Scientist: The target is a flagellar FlbD family protein from Ruminococcus: YTTEKEKCQMEITLTDMDGIRFQVATALIKEFHARGDHTEVRLFDGSRFGVREAPAEILNKISEVSNETA

The starting binder is an antibody Fv: VH: DVKLVESGGGLVKLGGSLKLSCAASGFTFSDYDMSWVRQTPEKRLELVAVIKKDGSEKYYPDTVKGRFTISRDNAQNTLYLQMSSLKSEDTALYYCARGGRTYPGGFYYWGQGTTLTVSS VL: DVVMTQTPLSLPVSLGDQASISCRSSQSVVDSEGDTNLHWYLQKPGQSPKLLIYKVVIRLSGVPDRFSGSGSGTDFTLKISRVEAEDLGVYFCSQYTNNLTTFGGGTKLEIK

The predicted pose of the binder on its target:
Amino acid sequence: YTTEKEKCQMEITLTDMDGIRFQVATALIKEFHARGDHTEVRLFDGSRFGVREAPAEILNKISEVSNETA
Amino acid sequence: DVKLVESGGGLVKLGGSLKLSCAASGFTFSDYDMSWVRQTPEKRLELVAVIKKDGSEKYYPDTVKGRFTISRDNAQNTLYLQMSSLKSEDTALYYCARGGRTYPGGFYYWGQGTTLTVSS
Amino acid sequence: DVVMTQTPLSLPVSLGDQASISCRSSQSVVDSEGDTNLHWYLQKPGQSPKLLIYKVVIRLSGVPDRFSGSGSGTDFTLKISRVEAEDLGVYFCSQYTNNLTTFGGGTKLEIK
């Protein structure tokens, strides 16, 4: 039994440094931490990108999608 | 709203020259790298020039190096492409595209393009 | 130059089908910072290309979740789980190294 709805809902919406919103699967996120005026997000494949959300907001977003699936 | 409007395309003879312009609005032009990307009649996409946001560095693929020059006027919010020694393979739709700060070498905003036709 | 090869060149589908588009690079597209700047676009007839996915896996807002990107090194895939009419058009991949972008040759997604 596969929970495909749970897979689709395990994404969060973040905002890049140009103000453009995007989605990323929470399972791909390795770590994130503040870097001056932005947060650097690092994926398990080594890719990195800056987002406007503070680390606490990213944690809240991850928690929110986990609660929706629980 | 970000808007990019290309102009200056037309019909040019082999070996001729033409200058394209791209008028930019809706963003702080001097904050962004800018590019020209062309689409051939066969629908292939090719980047032909990149210029850094302050105009300090310019990059070209070997297919156009020495024949094309990208430039920008940050006071006028305008990007240019000077083309010379034109060849039949330069026939294409030329797009102005804005570089993203988050996705290097990728383009979220494109103009509608201006057509260059090179004839014998 | 890094050559990007897309397959298939044409992909006929029925609505609701799964579609899979391959993009292969002639050399690694991982840059010196460890980032994989592999991007996907859709171009509909009469329109400019539209960025869908960047850095292999990051889907822009407004792009349906039926689109997903995957891959590493030199081999990358764009999947559409249930094709809709709005998904038809030509898909391009691109990579960025040495301050230059190169594009794949395109894959036309069309109705059988």

How does it sit?

Colleague: All structures and outcomes here are computed, not measured. With each chain numbered sequentially, VH meets target Asp16, Met17, Asp18 and Ile20. VL CDR-L2 pairs with the target backbone at Arg21 and Gln23 and covers Phe22 and Phe49, while CDR-L1 reaches target Arg48. This is our initial template, the running best against which each step is judged.

Scientist: What about VH Arg101Val/VL Arg59Phe? These arginines form salt bridges with target Asp18 and Glu11, respectively.

Colleague: It ranks lower. No reliable bound structure emerges, so blaming the lost charge pairs is only an inference.

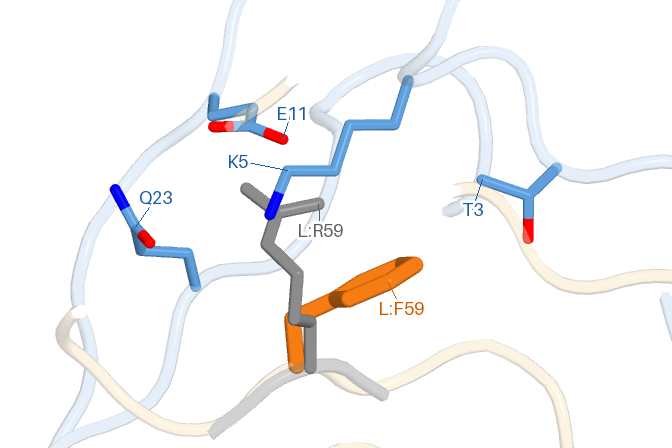
VL Arg59Phe near target Glu11 and Gln23, with the old side chain gray, the new orange and target residues blue. In every panel, a dashed line is a polar contact in that particular model; a bond that most other predictions lack is treated as absent in the text.

Scientist: And VL Ser61Tyr/Thr101Ala? Ser61 hydrogen-bonds to target Arg21, Phe22 and Gln23; Thr101 makes no lasting contact.

Colleague: That ranks higher and becomes the template. Tyrosine keeps the backbone bond to target Arg21 and lies against Thr13, Arg21 and Gln23. That packing may help, but so might the alanine, indirectly.

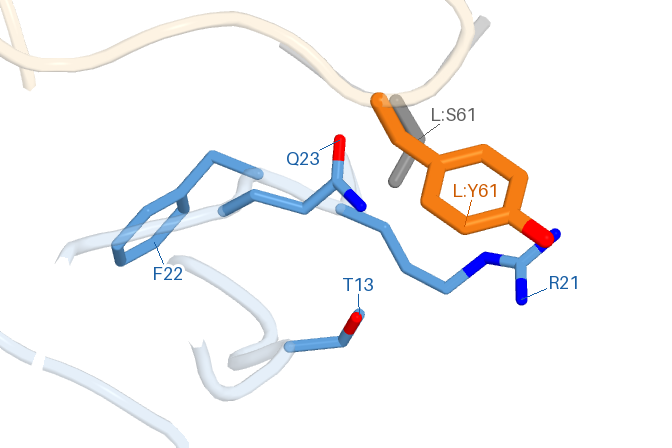
VL Ser61Tyr beside target Thr13, Arg21 and Gln23.

Scientist: VH Arg101Val/Tyr109Leu? Arg101 holds target Met17 and Asp18, and Tyr109 rests on Ile20.

Colleague: The pair ranks lower. Valine keeps only a backbone bond to target Asp18, VH Tyr32 loses its bond there, and leucine leaves Ile20. Either site could be responsible.

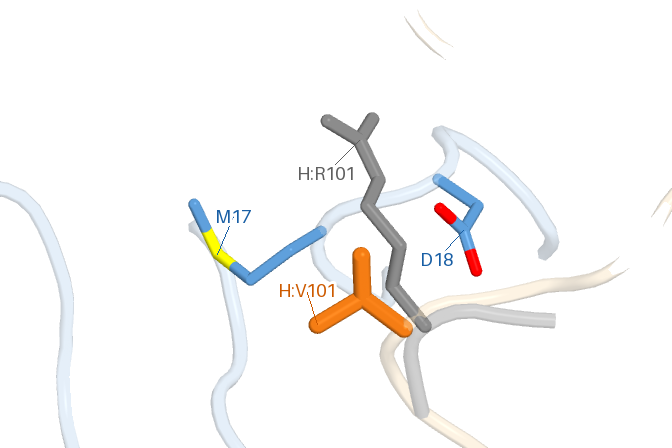
VH Arg101Val beside target Met17 and Asp18.

Scientist: What if that same arginine alone changes, as VH Arg101Met?

Colleague: It ranks about level, so the template stays. Methionine only grazes target Asp18, suggesting this salt bridge is dispensable, at least with a long substitute.

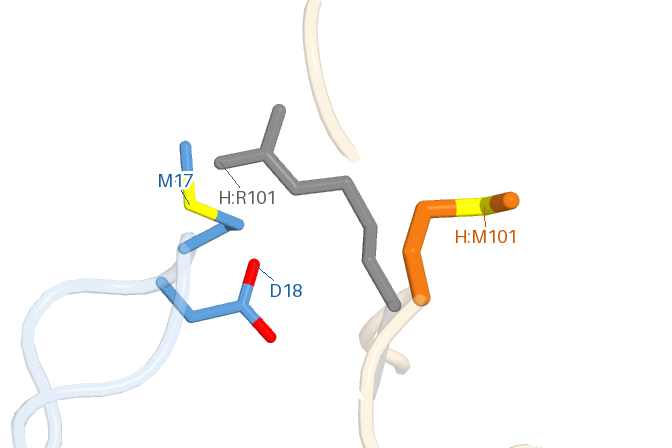
VH Arg101Met beside target Met17 and Asp18.

Scientist: VH Tyr32Leu/VL Leu60Phe? The tyrosine hydrogen-bonds to target Asp18; the leucine skims target Ile20 through Gln23.

Colleague: This ranks far lower, with no dependable placement. A lost hydroxyl or crowding beside the target strand might explain it.

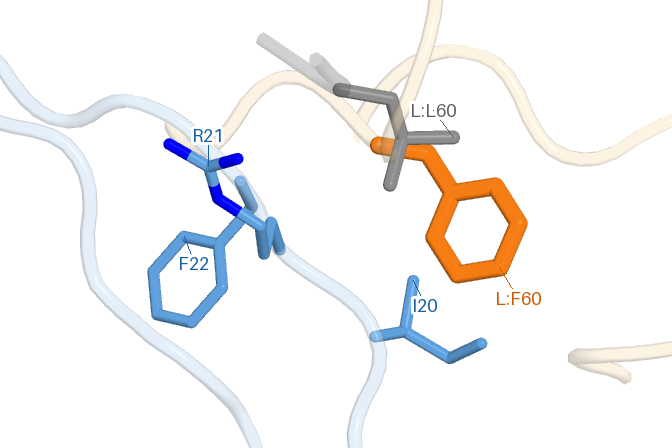
VL Leu60Phe near target Ile20, Arg21 and Phe22.

Scientist: How does VL Asp35Asn fare? The aspartate bonds to the backbone of target Arg48.

Colleague: It ranks higher and is carried forward. Asparagine keeps that bond, although VL Glu33 loses its salt bridge to Arg48. A neutral amide, able to both donate and accept hydrogen bonds, may suit backbone better than a carboxylate.

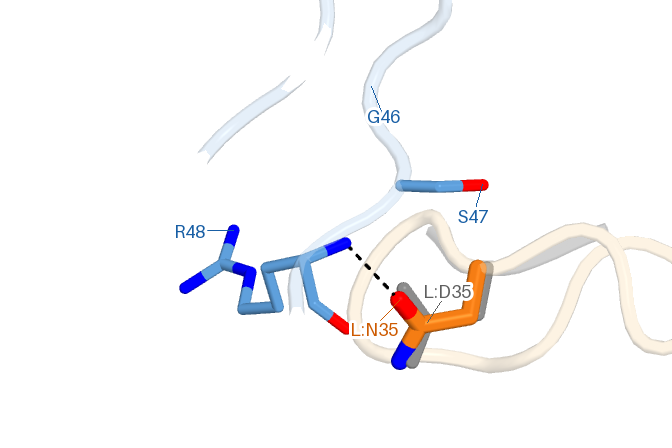
VL Asp35Asn near target Gly46, Ser47 and Arg48.

Scientist: VH Met34Ile/VL Tyr61Ser? The methionine has no regular contact; the tyrosine covers target Thr13, Arg21 and Gln23.

Colleague: It ranks higher, giving a new template. Serine restores its bonds along the target strand. VH Tyr103 gains a bond to target Asp16, while VH Thr102 and VL Tyr54 lose packing. Isoleucine stays off the target but may shift nearby loops; the two effects cannot be separated.

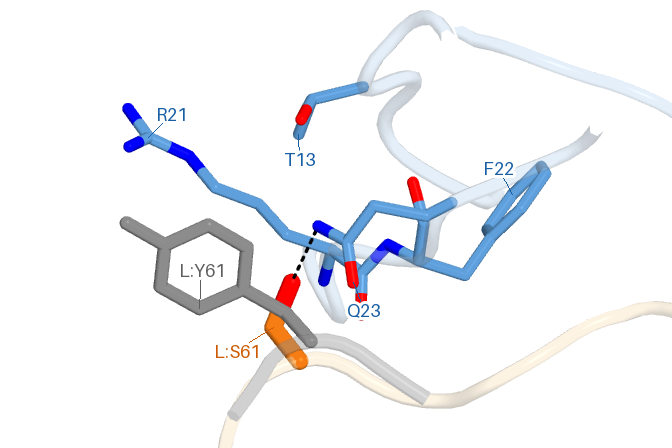
VL Tyr61Ser beside target Arg21, Phe22 and Gln23.

Scientist: Then VH Tyr103Trp/VL Leu60Tyr, changing that Asp16 partner and the leucine skimming the target strand?

Colleague: The design ranks far lower and cannot be placed with confidence. Tryptophan lacks the hydroxyl, and either larger side chain might crowd the interface.

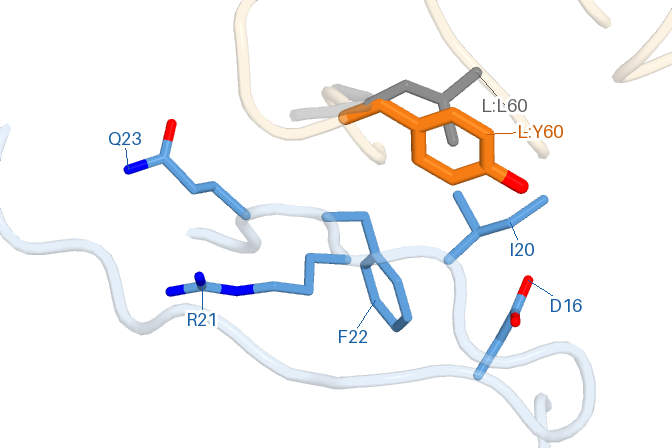
VL Leu60Tyr near target Asp16 and Ile20 through Gln23.

Scientist: VH Arg98Asn/VL Leu60Asn? That changes the same leucine and an arginine now paired with target Asp18.

Colleague: It also ranks far lower, again without a trustworthy structure. Extra bulk cannot be the cause here; losing the salt bridge or leucine's hydrophobic fit could be.

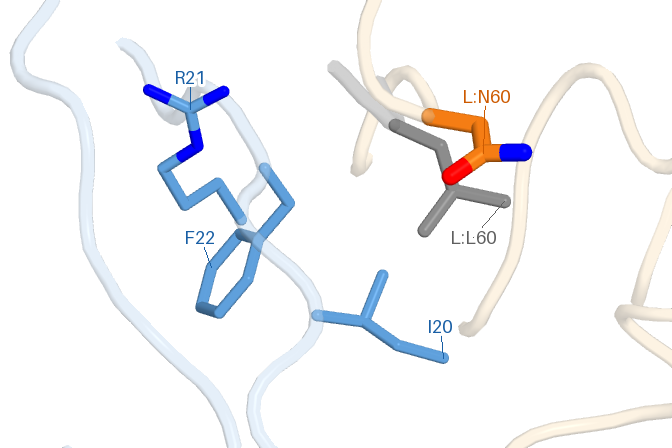
VL Leu60Asn near target Ile20, Arg21 and Phe22.

Scientist: VH Tyr109Phe/VL Arg59Met? The tyrosine touches target Ile20; the arginine holds Glu11 and the Gln23 backbone.

Colleague: This step ranks lower. The Ile20 packing and backbone pairing survive, but the Glu11 salt bridge goes, as do several hydrogen bonds from VL Ser61. That points tentatively to the arginine replacement.

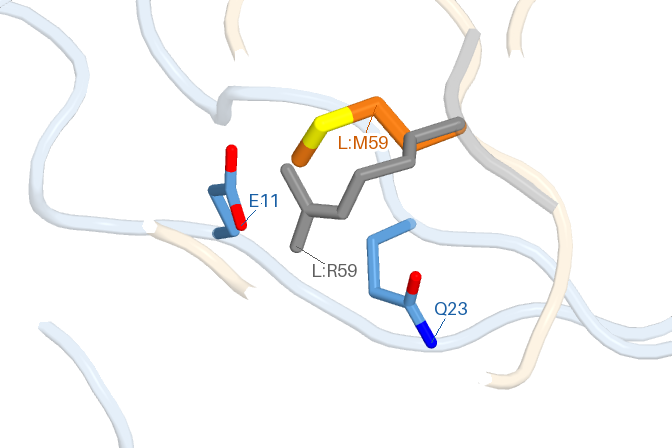
VL Arg59Met beside target Glu11 and Gln23.

Scientist: And VH Thr102Ile? Threonine only brushes target Phe49 and Gly50.

Colleague: It ranks lower. Isoleucine settles against target Met17 and nearby tyrosines find new contacts, but VH Arg101 loses its Asp18 salt bridge and VH Tyr103 its Asp16 bond. The bulkier residue seems to rearrange the loop unfavorably.

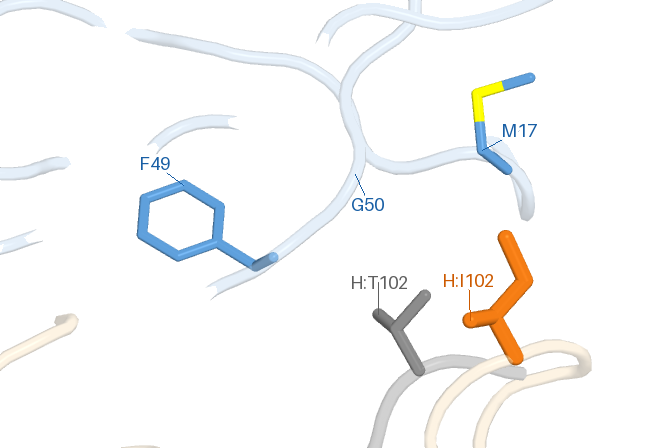
VH Thr102Ile near target Met17, Phe49 and Gly50.

Scientist: What of VL Ile58Val/Arg59Lys? Ile58 sits on target Phe22 and Phe49, while Arg59 pairs with Glu11.

Colleague: Together they rank lower. Those contacts persist, yet VL Ser61 loses hydrogen bonds and VL Asp65 approaches the like-charged target Glu11. Side-chain shape may matter here as well as charge.

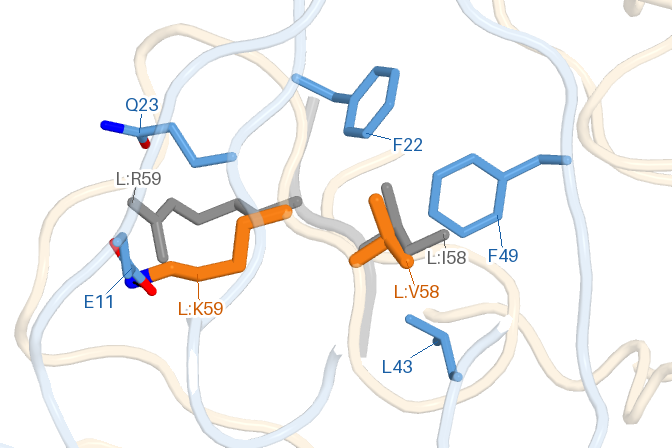
VL Ile58Val/Arg59Lys near target Glu11, Phe22 and Phe49.

Scientist: VH Arg101Ser/VL Gly34Tyr? The arginine bridges to target Asp18, and the glycine pairs with the Ser47 backbone.

Colleague: That ranks far lower. Both new residues make only glancing contact, and VH Tyr103 releases target Asp16. Since methionine is tolerated at VH 101, I suspect the lost glycine flexibility, though serine could contribute.

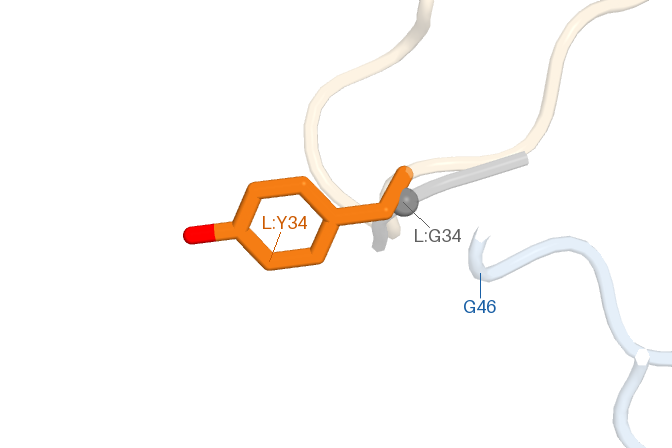
VL Gly34Tyr beside target Gly46.

Scientist: VL Asn35Val/Ser61Leu? Asn35 contacts target Ser47 and Arg48; Ser61 bonds along Arg21 through Gln23.

Colleague: The ranking is far lower. Valine scarcely reaches Arg48, and leucine trades side-chain hydrogen bonds for packing. Links to target Asp16, Asp18 and Ser47 also break elsewhere. Nonpolar groups probably cannot stand in for these polar ones.

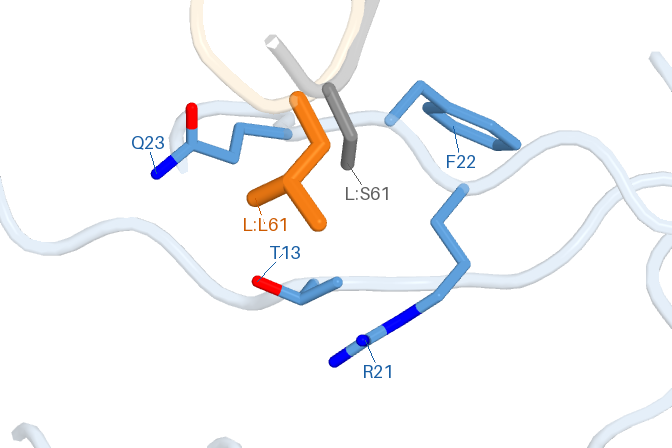
VL Ser61Leu beside target Arg21, Phe22 and Gln23.

Scientist: How about VH Thr102Ser, at the threonine brushing target Phe49 and Gly50?

Colleague: Its rank is essentially unchanged, and the template keeps threonine. Serine lightly touches those residues plus target Asp16 and Met17, suggesting that a small side chain suffices.

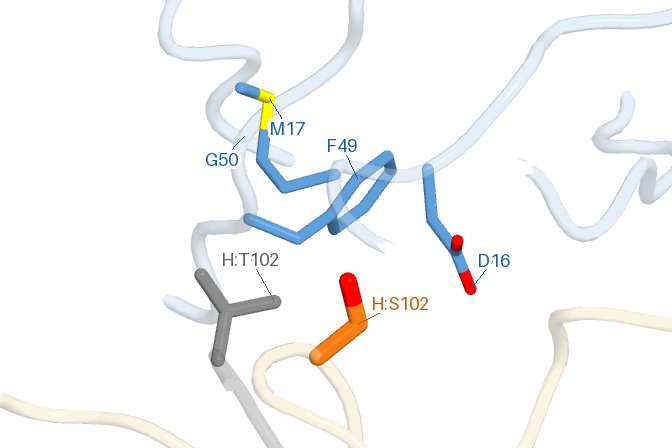
VH Thr102Ser near target Asp16, Met17, Phe49 and Gly50.

Scientist: VH Tyr108Trp/Tyr109Thr? Both tyrosines lean on target Ile20.

Colleague: This ranks far lower. Tryptophan still meets Ile20, but threonine does not, and VH Tyr103 loses its bond to target Asp16. As with leucine earlier, VH 109 seems to need a ring to reach.

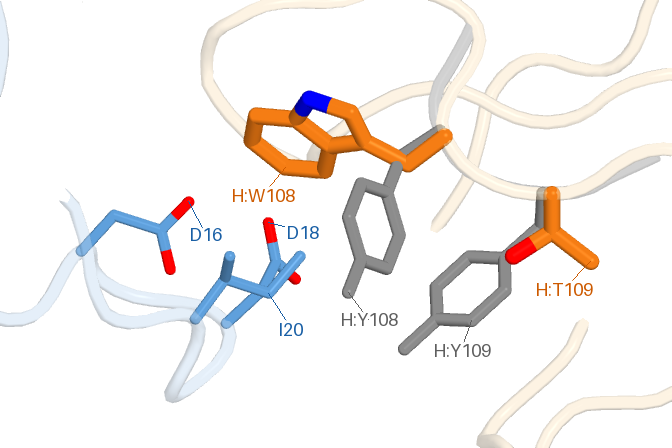
VH Tyr108Trp/Tyr109Thr near target Asp16, Asp18 and Ile20.

Scientist: And VL Tyr54His/Ser61Tyr? Framework Tyr54 grazes target Phe22, and Ser61 has its strand bonds.

Colleague: It ranks lower. Histidine loses touch, and tyrosine exchanges serine's side-chain bonds for packing on target Thr13 and Arg21. Ser61Tyr appears in an earlier gain, so histidine or the changed surroundings may be responsible.

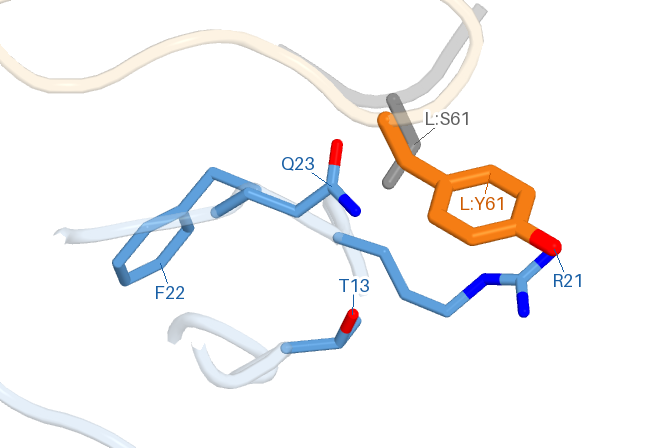
VL Ser61Tyr beside target Thr13, Arg21 and Gln23.

Scientist: Which design is best overall?

Colleague: The template carrying VH Met34Ile/VL Asp35Asn/VL Thr101Ala, which ranks far higher than the start and has a confidently predicted interface: VH: DVKLVESGGGLVKLGGSLKLSCAASGFTFSDYDISWVRQTPEKRLELVAVIKKDGSEKYYPDTVKGRFTISRDNAQNTLYLQMSSLKSEDTALYYCARGGRTYPGGFYYWGQGTTLTVSS VL: DVVMTQTPLSLPVSLGDQASISCRSSQSVVDSEGNTNLHWYLQKPGQSPKLLIYKVVIRLSGVPDRFSGSGSGTDFTLKISRVEAEDLGVYFCSQYTNNLATFGGGTKLEIK

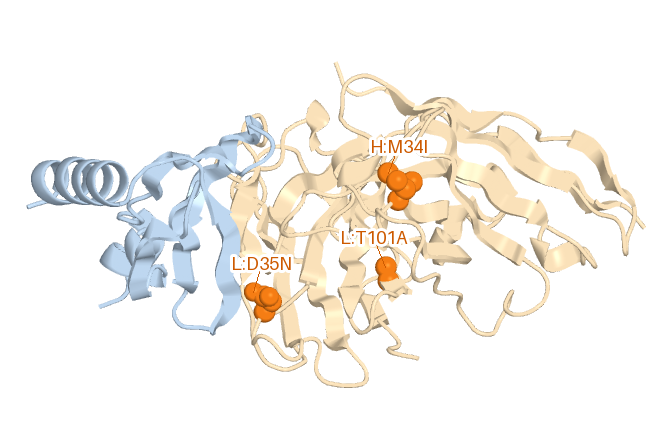
The final complex, with the target pale blue, the binder pale orange and side chains differing from the start as orange spheres.

Scientist: What does this target want from a binder?

Colleague: The predictions favor polar partners for its aspartates: VH Tyr32, Arg98 and the more negotiable Arg101 at Asp18, and VH Tyr103 at Asp16. They favor aromatic rings at VH 108 and 109 over target Ile20, VL Ile58 against Phe22 and Phe49, and VL Arg59 facing Glu11. Target backbone is met by small or neutral polar residues: VL Gly34, Asn35 and Ser61.

They disfavor bulk at VH 102 or VL 34, nonpolar residues at VL 35 and 61 together, and replacing VL Arg59 or Leu60. Apart from VH 102, those warnings rest on paired replacements, so the individual causes remain uncertain.